Side-chain replacements in a nanobody against a PD-(D/E)XK nuclease domain protein

The target was a PD-(D/E)XK nuclease domain-containing protein from Thermodesulfobacteriota, possibly a single domain of it. Its binding site was a largely hydrophobic surface of helix and strand, rich in aromatic side chains. The binder was a 112-residue nanobody. All structures and binding effects reported here were computed, not measured.

Target sequence: HDWYRKTELSGYEGFYASIFYCYFTALGVEVRVEEAVSHGRLDMAVIFEGRCFLFEFKVVELEPEGKALEQIKARGYHEKYFDKCQNIYLIGVEFSKKERNIVGFEWEVVGD

Starting nanobody: EVQLVESGGGLVQAGGSLRLSCVASGISVALAFMAWYRQPPGNERDWVATIFVLLTRYADSVKGRFTVSRDNAKNTLYLQMNSLEPEDTATYYCWDAMNNIWGQGTLVTVSS

This is the structural model for those sequences.
């Protein structure tokens, strides 16, 4: 199944995305990686109890840029999930190369 | 049914520390999208910190002094508050963003 295509993520983004993947997988929830959608490919979707959590991961040089969440919104990645979930959570995660840590975490709820 | 019960509030001198607890039932804190808010006397609730999985974010006013964490085995969310200031005096609430459920709150009073 195409849900486990995490090798297509960039190296740095793939490393951090893999940590989240392992976390959710260890908890036994449905995880889809590199999900094909109408206008591109979403990095990861987690589906749990009628809720969809849609993740995009980006690497930034130092400061958060907000581009991960904006990409989800601009490309309408969440549109595929309206029939699957009562609530859709768009989650942008940004990692700094220089800080070697998460520097941006933004979210938005859709389908309320 | 989701219930959230905060505890750990009390009277503390400026510069002191407290750890607040939020015991959850009806949800797993490991998968929950949760936050701490606080309501100073006579004011609106202000956002303090958010936690979802490995992601945390803090209000600028508490960054570096407060740490949100969880213990999945105890199904409990924590707020460690260090270097407390009189301006931190408030009733602190935990919030389950997924179900829009609030706890009853725990009062923190920081004396000079």
């Amino acid at each position: 199944h195409d849900w486990y295509r995490k090798t297509e993520l960039s190296g740095y983004e793939g490393f951090y995305a893999s940590i989240f993947y392992c976390y959710f997988t260890a908890l036994g929830v449905e995880v889809r990686v590199e999900e094909a959608v109408s206008h591109g490919r979403l990095d990861m979707a987690v589906i749990f109890e009628g809720r969809c959590f849609l993740f995009e991961f980006k690497v930034v040089e130092l400061e958060p840029e907000g581009k991960a969440l904006e990409q989800i919104k601009a490309r309408g990645y969440h549109e595929k999930y309206f029939d699957k979930c009562q609530n859709i959570y768009l989650i942008g995660v940004e990692f700094s190369k220089k800080e070697r840590n998460i520097v941006g975490f933004e979210w938005e709820v859709v389908g309320d | 049914e989701v219930q959230l019960v905060e505890s750990g509030g009390g009277l503390v001198q400026a510069g002191g520390s407290l750890r607040l607890s939020c015991v959850a039932s009806g949800i797993s804190v490991a998968l929950a999208f949760m936050a701490w808010y606080r309501q100073p006397p006579g004011n609106e609730r202000d956002w303090v910190a958010t936690i979802f999985v490995l992601l945390t974010r803090y209000a600028d006013s508490v960054k570096g002094r407060f740490t949100v964490s969880r213990d999945n085995a105890k199904n409990t969310l924590y707020l460690q508050m260090n270097s407390l200031e009189p301006e931190d005096t408030a009733t602190y609430y935990c919030w389950d963003a997924m179900n829009n459920i609030w706890g009853q709150g725990t009062l923190v009073t920081v004396s000079s």

Residues were numbered sequentially along each chain, not by an antibody scheme. The site included the target's helical I19, F20, Y23, F24 and L27, and strand residues such as R51, F53, Y89, F105 and W107. Each trial modified the best nanobody so far, called the parent, and was compared with it.

The first trial was R57K in CDR2. The arginine lay against target F105 and hydrogen-bonded to its backbone. The predicted verdict for binding was improvement, and K57 was carried forward. The lysine still touched F105 but made no hydrogen bond in this model, and binder F33 lost its contact with F105. These changes did not explain the gain.

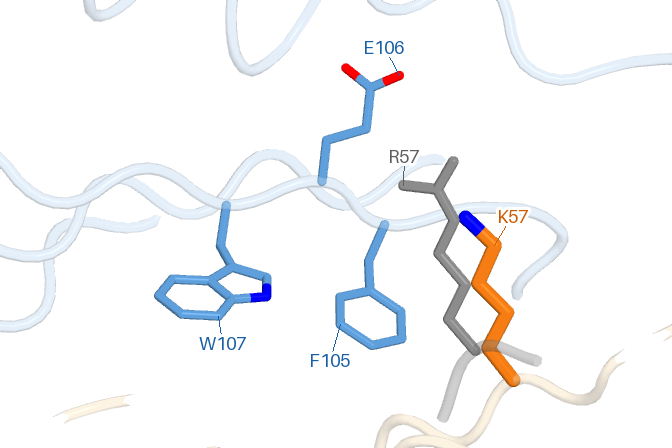
R57K beside target F105, E106 and W107, with the old side chain in gray, the new one in orange and target residues in blue. Dashes in these pictures mark polar contacts in a single prediction; the text counts only contacts that most of the models share.

Next came V53A in CDR2, where the valine touched target F20, Y23 and F24. The models indicated that binding would probably be improved, and A53 was retained. The alanine kept Y23 and F24. Binder F52 gained contact with F24 and T50 with W107, although F33 lost target F53 and I91. A smaller side chain may have let the loop settle more comfortably against the helix.

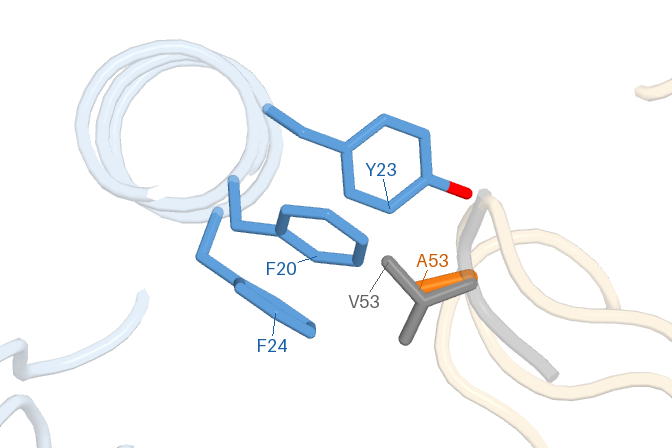
V53A with target F20, Y23 and F24.

M98L/N100K changed CDR3. M98 touched target F48 and R51 and formed a backbone hydrogen bond to R51, while N100 had no steady contact. Compared with the parent, the pair produced tighter predicted binding, and both were kept. L98 preserved the hydrogen bond and lay against target R51, F53 and Y89, and binder F33 regained F105. K100 made no lasting contact. Leucine plausibly suited this aromatic patch, but neither replacement was tested alone.

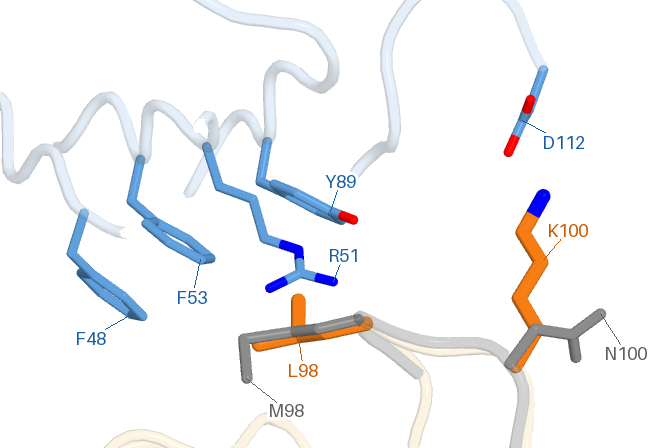
M98L/N100K with target F48, R51, F53, Y89 and D112.

A53W replaced the alanine resting on target Y23 and F24. The predicted result was severe impairment, and the parent was unchanged. The tryptophan reached further, to target F53, F55, I91 and F105, but binder F33 and T50 lost F105, and T50 also lost W107. The large ring probably displaced its neighbors, so that a wider reach came with a poorer fit.

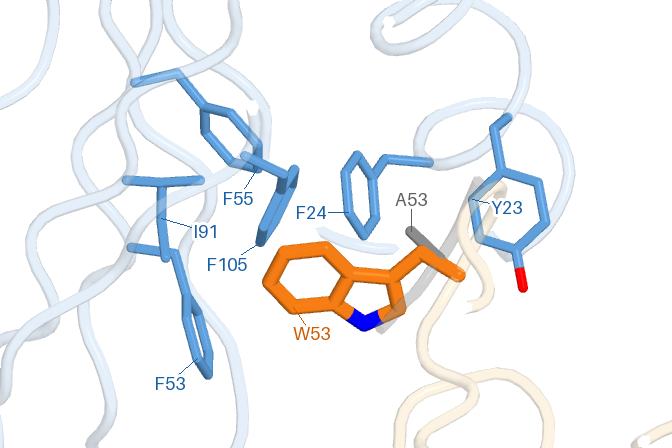
A53W with target Y23, F24, F53, F55, I91 and F105.

L31V/L54A altered both CDR1 and CDR2. L31 touched target F24, L27, V29 and F48, and L54 covered I19, F20 and Y23. Binding was expected to be badly compromised, and the pair was discarded. V31 reached only F48, and A54 merely grazed F20. Binder L98 also lost its hydrogen bond to R51. Shortening both leucines probably left hydrophobic surface uncovered, though their shares of the loss could not be separated.

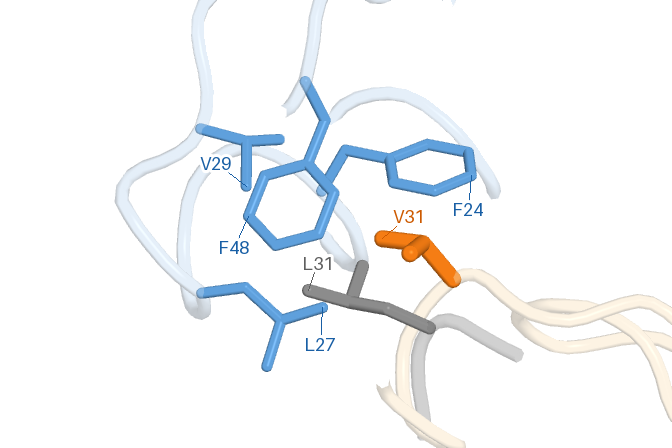
L31V with target F24, L27, V29 and F48.

In A30V, the original CDR1 alanine touched target L27 and formed a backbone hydrogen bond to Y23. The variant gave about the same predicted binding as the parent, which stayed in place. Valine kept both interactions, as might be expected where the hydrogen bond came from the main chain.

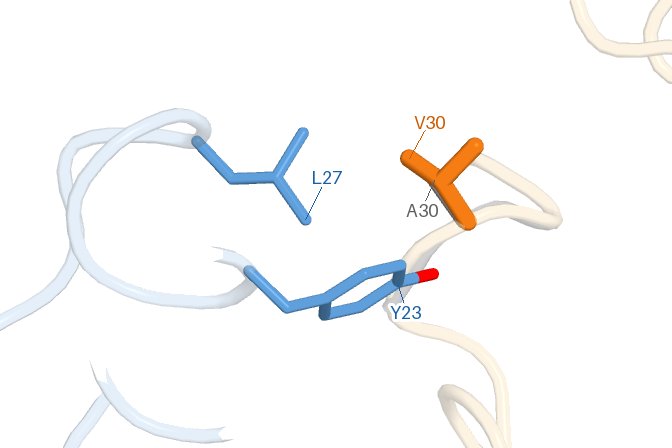
A30V with target Y23 and L27.

A53Y/N99W replaced the alanine beside target Y23 and F24, along with the CDR3 asparagine that hydrogen-bonded to R51. The computed verdict was a large impairment, and neither was kept. Y53 contacted I19, F20, Y23 and F24 and hydrogen-bonded to the I19 backbone, but binder L54 lost I19 and Y23. W99 only brushed R51. Crowding at position 53 would agree with the A53W result, although W99 may have contributed.

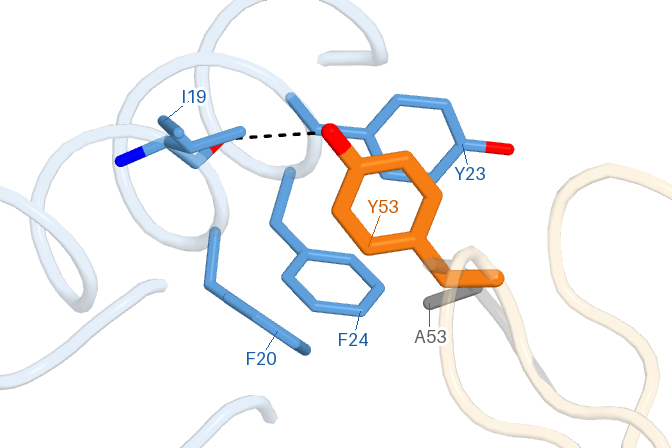
A53Y with target I19, F20, Y23 and F24.

K57Y followed. In the current parent's model, the lysine lay along target F105 and W107 and hydrogen-bonded to the F105 backbone. Binding was predicted to be greatly compromised, so K57 stayed. The tyrosine lost the hydrogen bond and made only glancing contact with V103 and F105. A rigid ring apparently could not follow the strand as a long, flexible chain did.

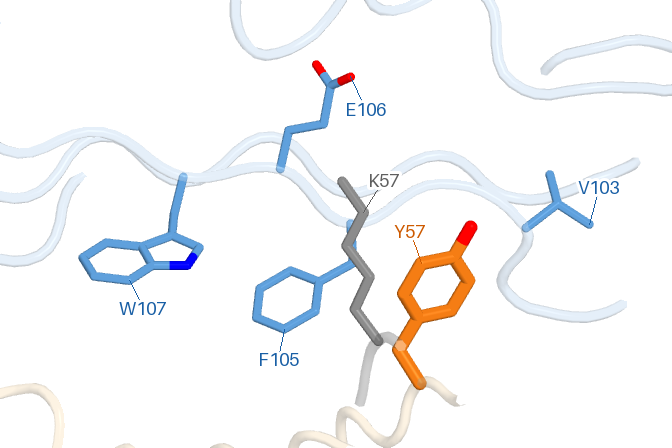
K57Y with target V103, F105, E106 and W107.

F33V changed the CDR1 phenylalanine that touched target F105 and W107. Relative to the parent, it produced looser predicted binding and was dropped. Valine retained only W107. Binder T50 and K57 lost W107 and L98 lost its hydrogen bond, while F52 and A97 picked up F105 and W107, respectively. The ring probably helped hold the surrounding loops in position.

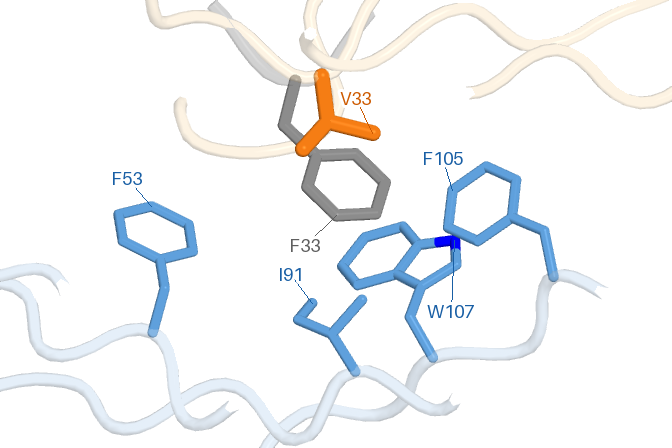
F33V with target F53, I91, F105 and W107.

L98F replaced the leucine that contacted target R51, F53 and Y89 and bonded to R51 through a backbone hydrogen bond. The prediction was impairment, and L98 remained. Phenylalanine touched the same residues, but the hydrogen bonds from binder positions 98 and 99 to R51 both disappeared. Its extra bulk may have shifted CDR3.

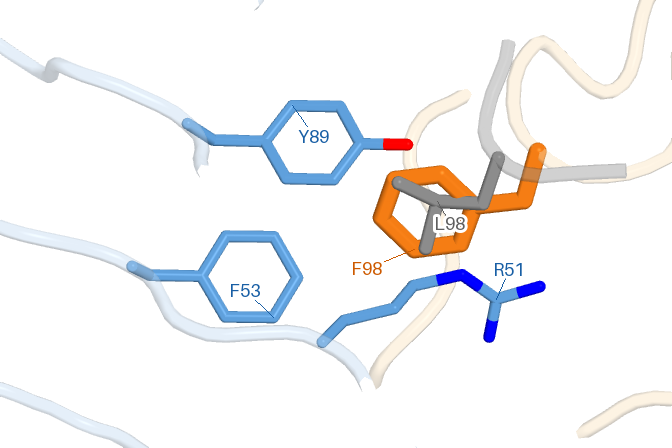
L98F with target R51, F53 and Y89.

L54T addressed the leucine covering target I19, F20 and Y23. The models suggested that binding would be compromised, and the parent was kept. Threonine touched only Y23. It was probably too short and too polar for this hydrophobic face of the helix.

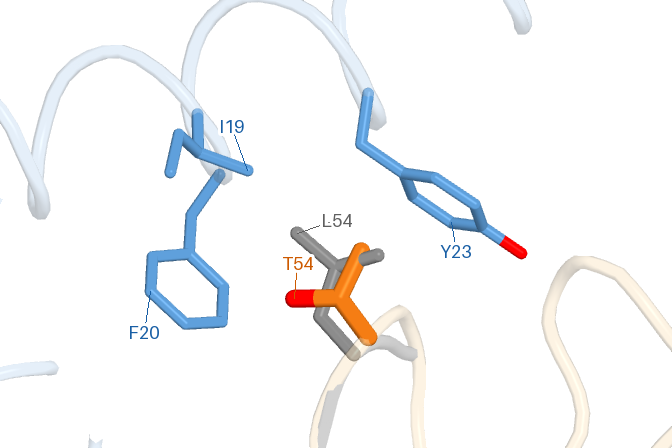
L54T with target I19, F20 and Y23.

A30Q returned to the alanine next to target Y23 and L27. Predicted binding was roughly equivalent to the parent's, and A30 stayed. Glutamine preserved the backbone hydrogen bond and the L27 contact. Together with A30V, this suggested a position tolerant of both polar and nonpolar side chains.

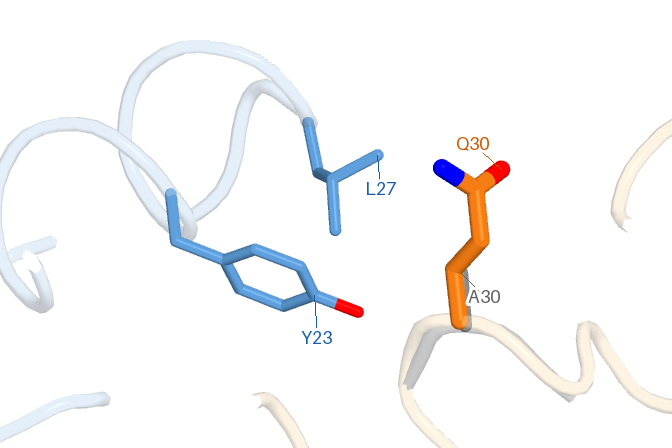
A30Q with target Y23 and L27.

K57S/K100D replaced two lysines, the first lying on target F105 and W107 and the second without a steady partner. The computed verdict was impairment, and the pair was not adopted. S57 scarcely reached F105 and lost the hydrogen bond, binder T50 lost W107, and D100 made no lasting contact. Serine was probably too short, but an effect of the charge reversal at position 100 could not be excluded.

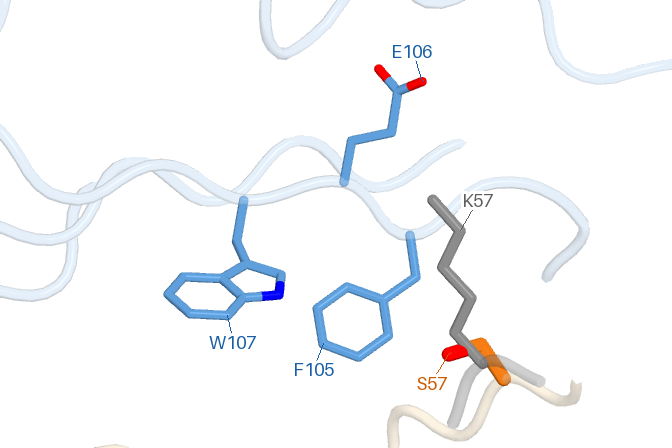
K57S with target F105, E106 and W107.

N99I replaced the asparagine that hydrogen-bonded to target R51. Binding was expected to be essentially untouched, and the parent stood. Isoleucine could not form that side-chain bond and only skimmed R51, which implied that the bond contributed little.

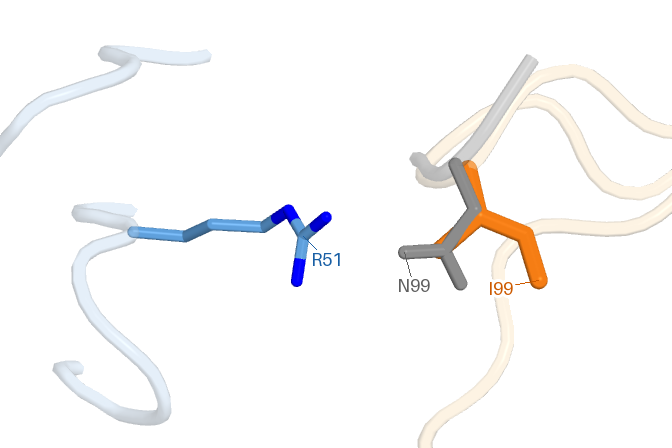
N99I with target R51.

L54V/N99V replaced the leucine on target I19, F20 and Y23 and the asparagine bonded to R51. Compared with the parent, it produced much looser predicted binding and was set aside. V54 touched the same residues as the leucine, while V99 made marginal contact with R51. Binder K57 lost W107, and L98 lost its hydrogen bond. Because the similar N99I was tolerated, the shorter residue at 54 was the likelier cause, though its contacts did not show why and it was not tested alone.

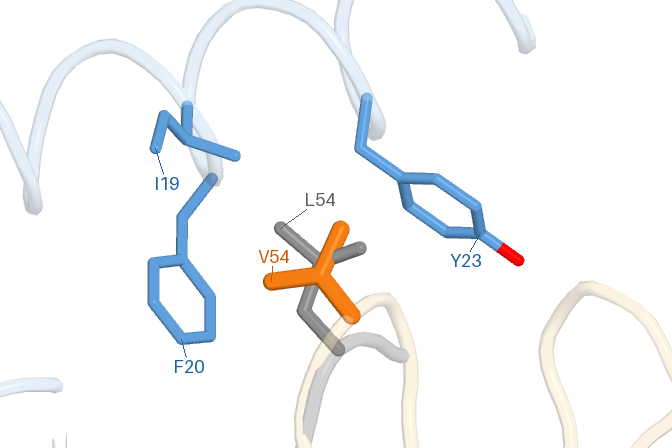
L54V with target I19, F20 and Y23.

N99P also replaced the asparagine paired with target R51. The predicted verdict was impairment, and N99 was kept. Proline had no steady contact, and binder L98 lost target F53, although F33 gained Y89 and W47 gained W107. Since isoleucine had shed the hydrogen bond at little cost, proline's constraint on the CDR3 backbone was the more plausible explanation.

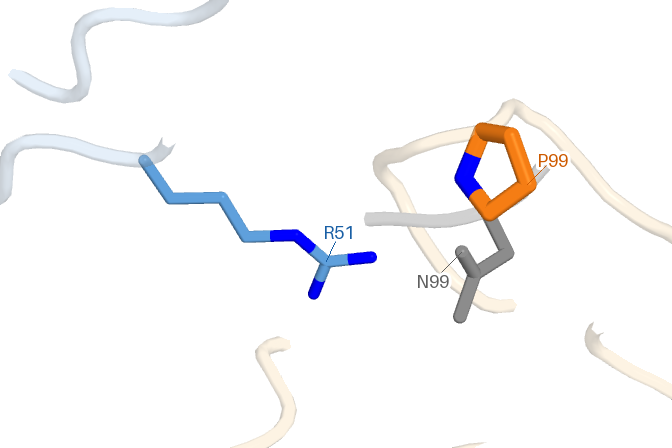
N99P with target R51.

The best design overall came from the third trial and carried V53A/R57K/M98L/N100K. It was predicted to bind far better than the starting nanobody, and its interface was modelled with confidence.

Final nanobody: EVQLVESGGGLVQAGGSLRLSCVASGISVALAFMAWYRQPPGNERDWVATIFALLTKYADSVKGRFTVSRDNAKNTLYLQMNSLEPEDTATYYCWDALNKIWGQGTLVTVSS

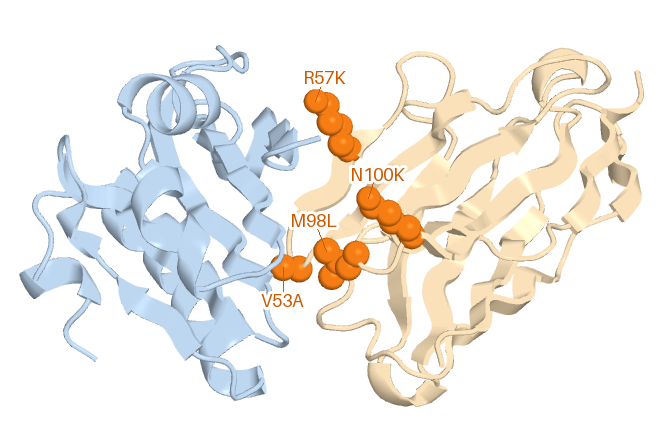
The final complex, with the target in pale blue, the binder in pale orange and side chains that differ from the start as orange spheres.

Overall, the predictions favored well-fitted hydrophobic coverage of this target. On the helical side, they favored binder leucines at 31 and 54, with the clearer evidence at 54, and a small alanine at 53. On the strands, they favored an aromatic F33 and a long, flexible K57 against target F105 and W107. L98, introduced together with K100, fitted beside target R51, F53 and Y89. Binder T50, F52 and L55 added further nonpolar contacts and R70 hydrogen-bonded to target Y23, but these were never varied. Position 30 accepted valine or glutamine, and position 99 accepted isoleucine. The predictions argued against aromatic rings at 53, 57 and 98, shortened side chains at 33 and 54, and proline at 99.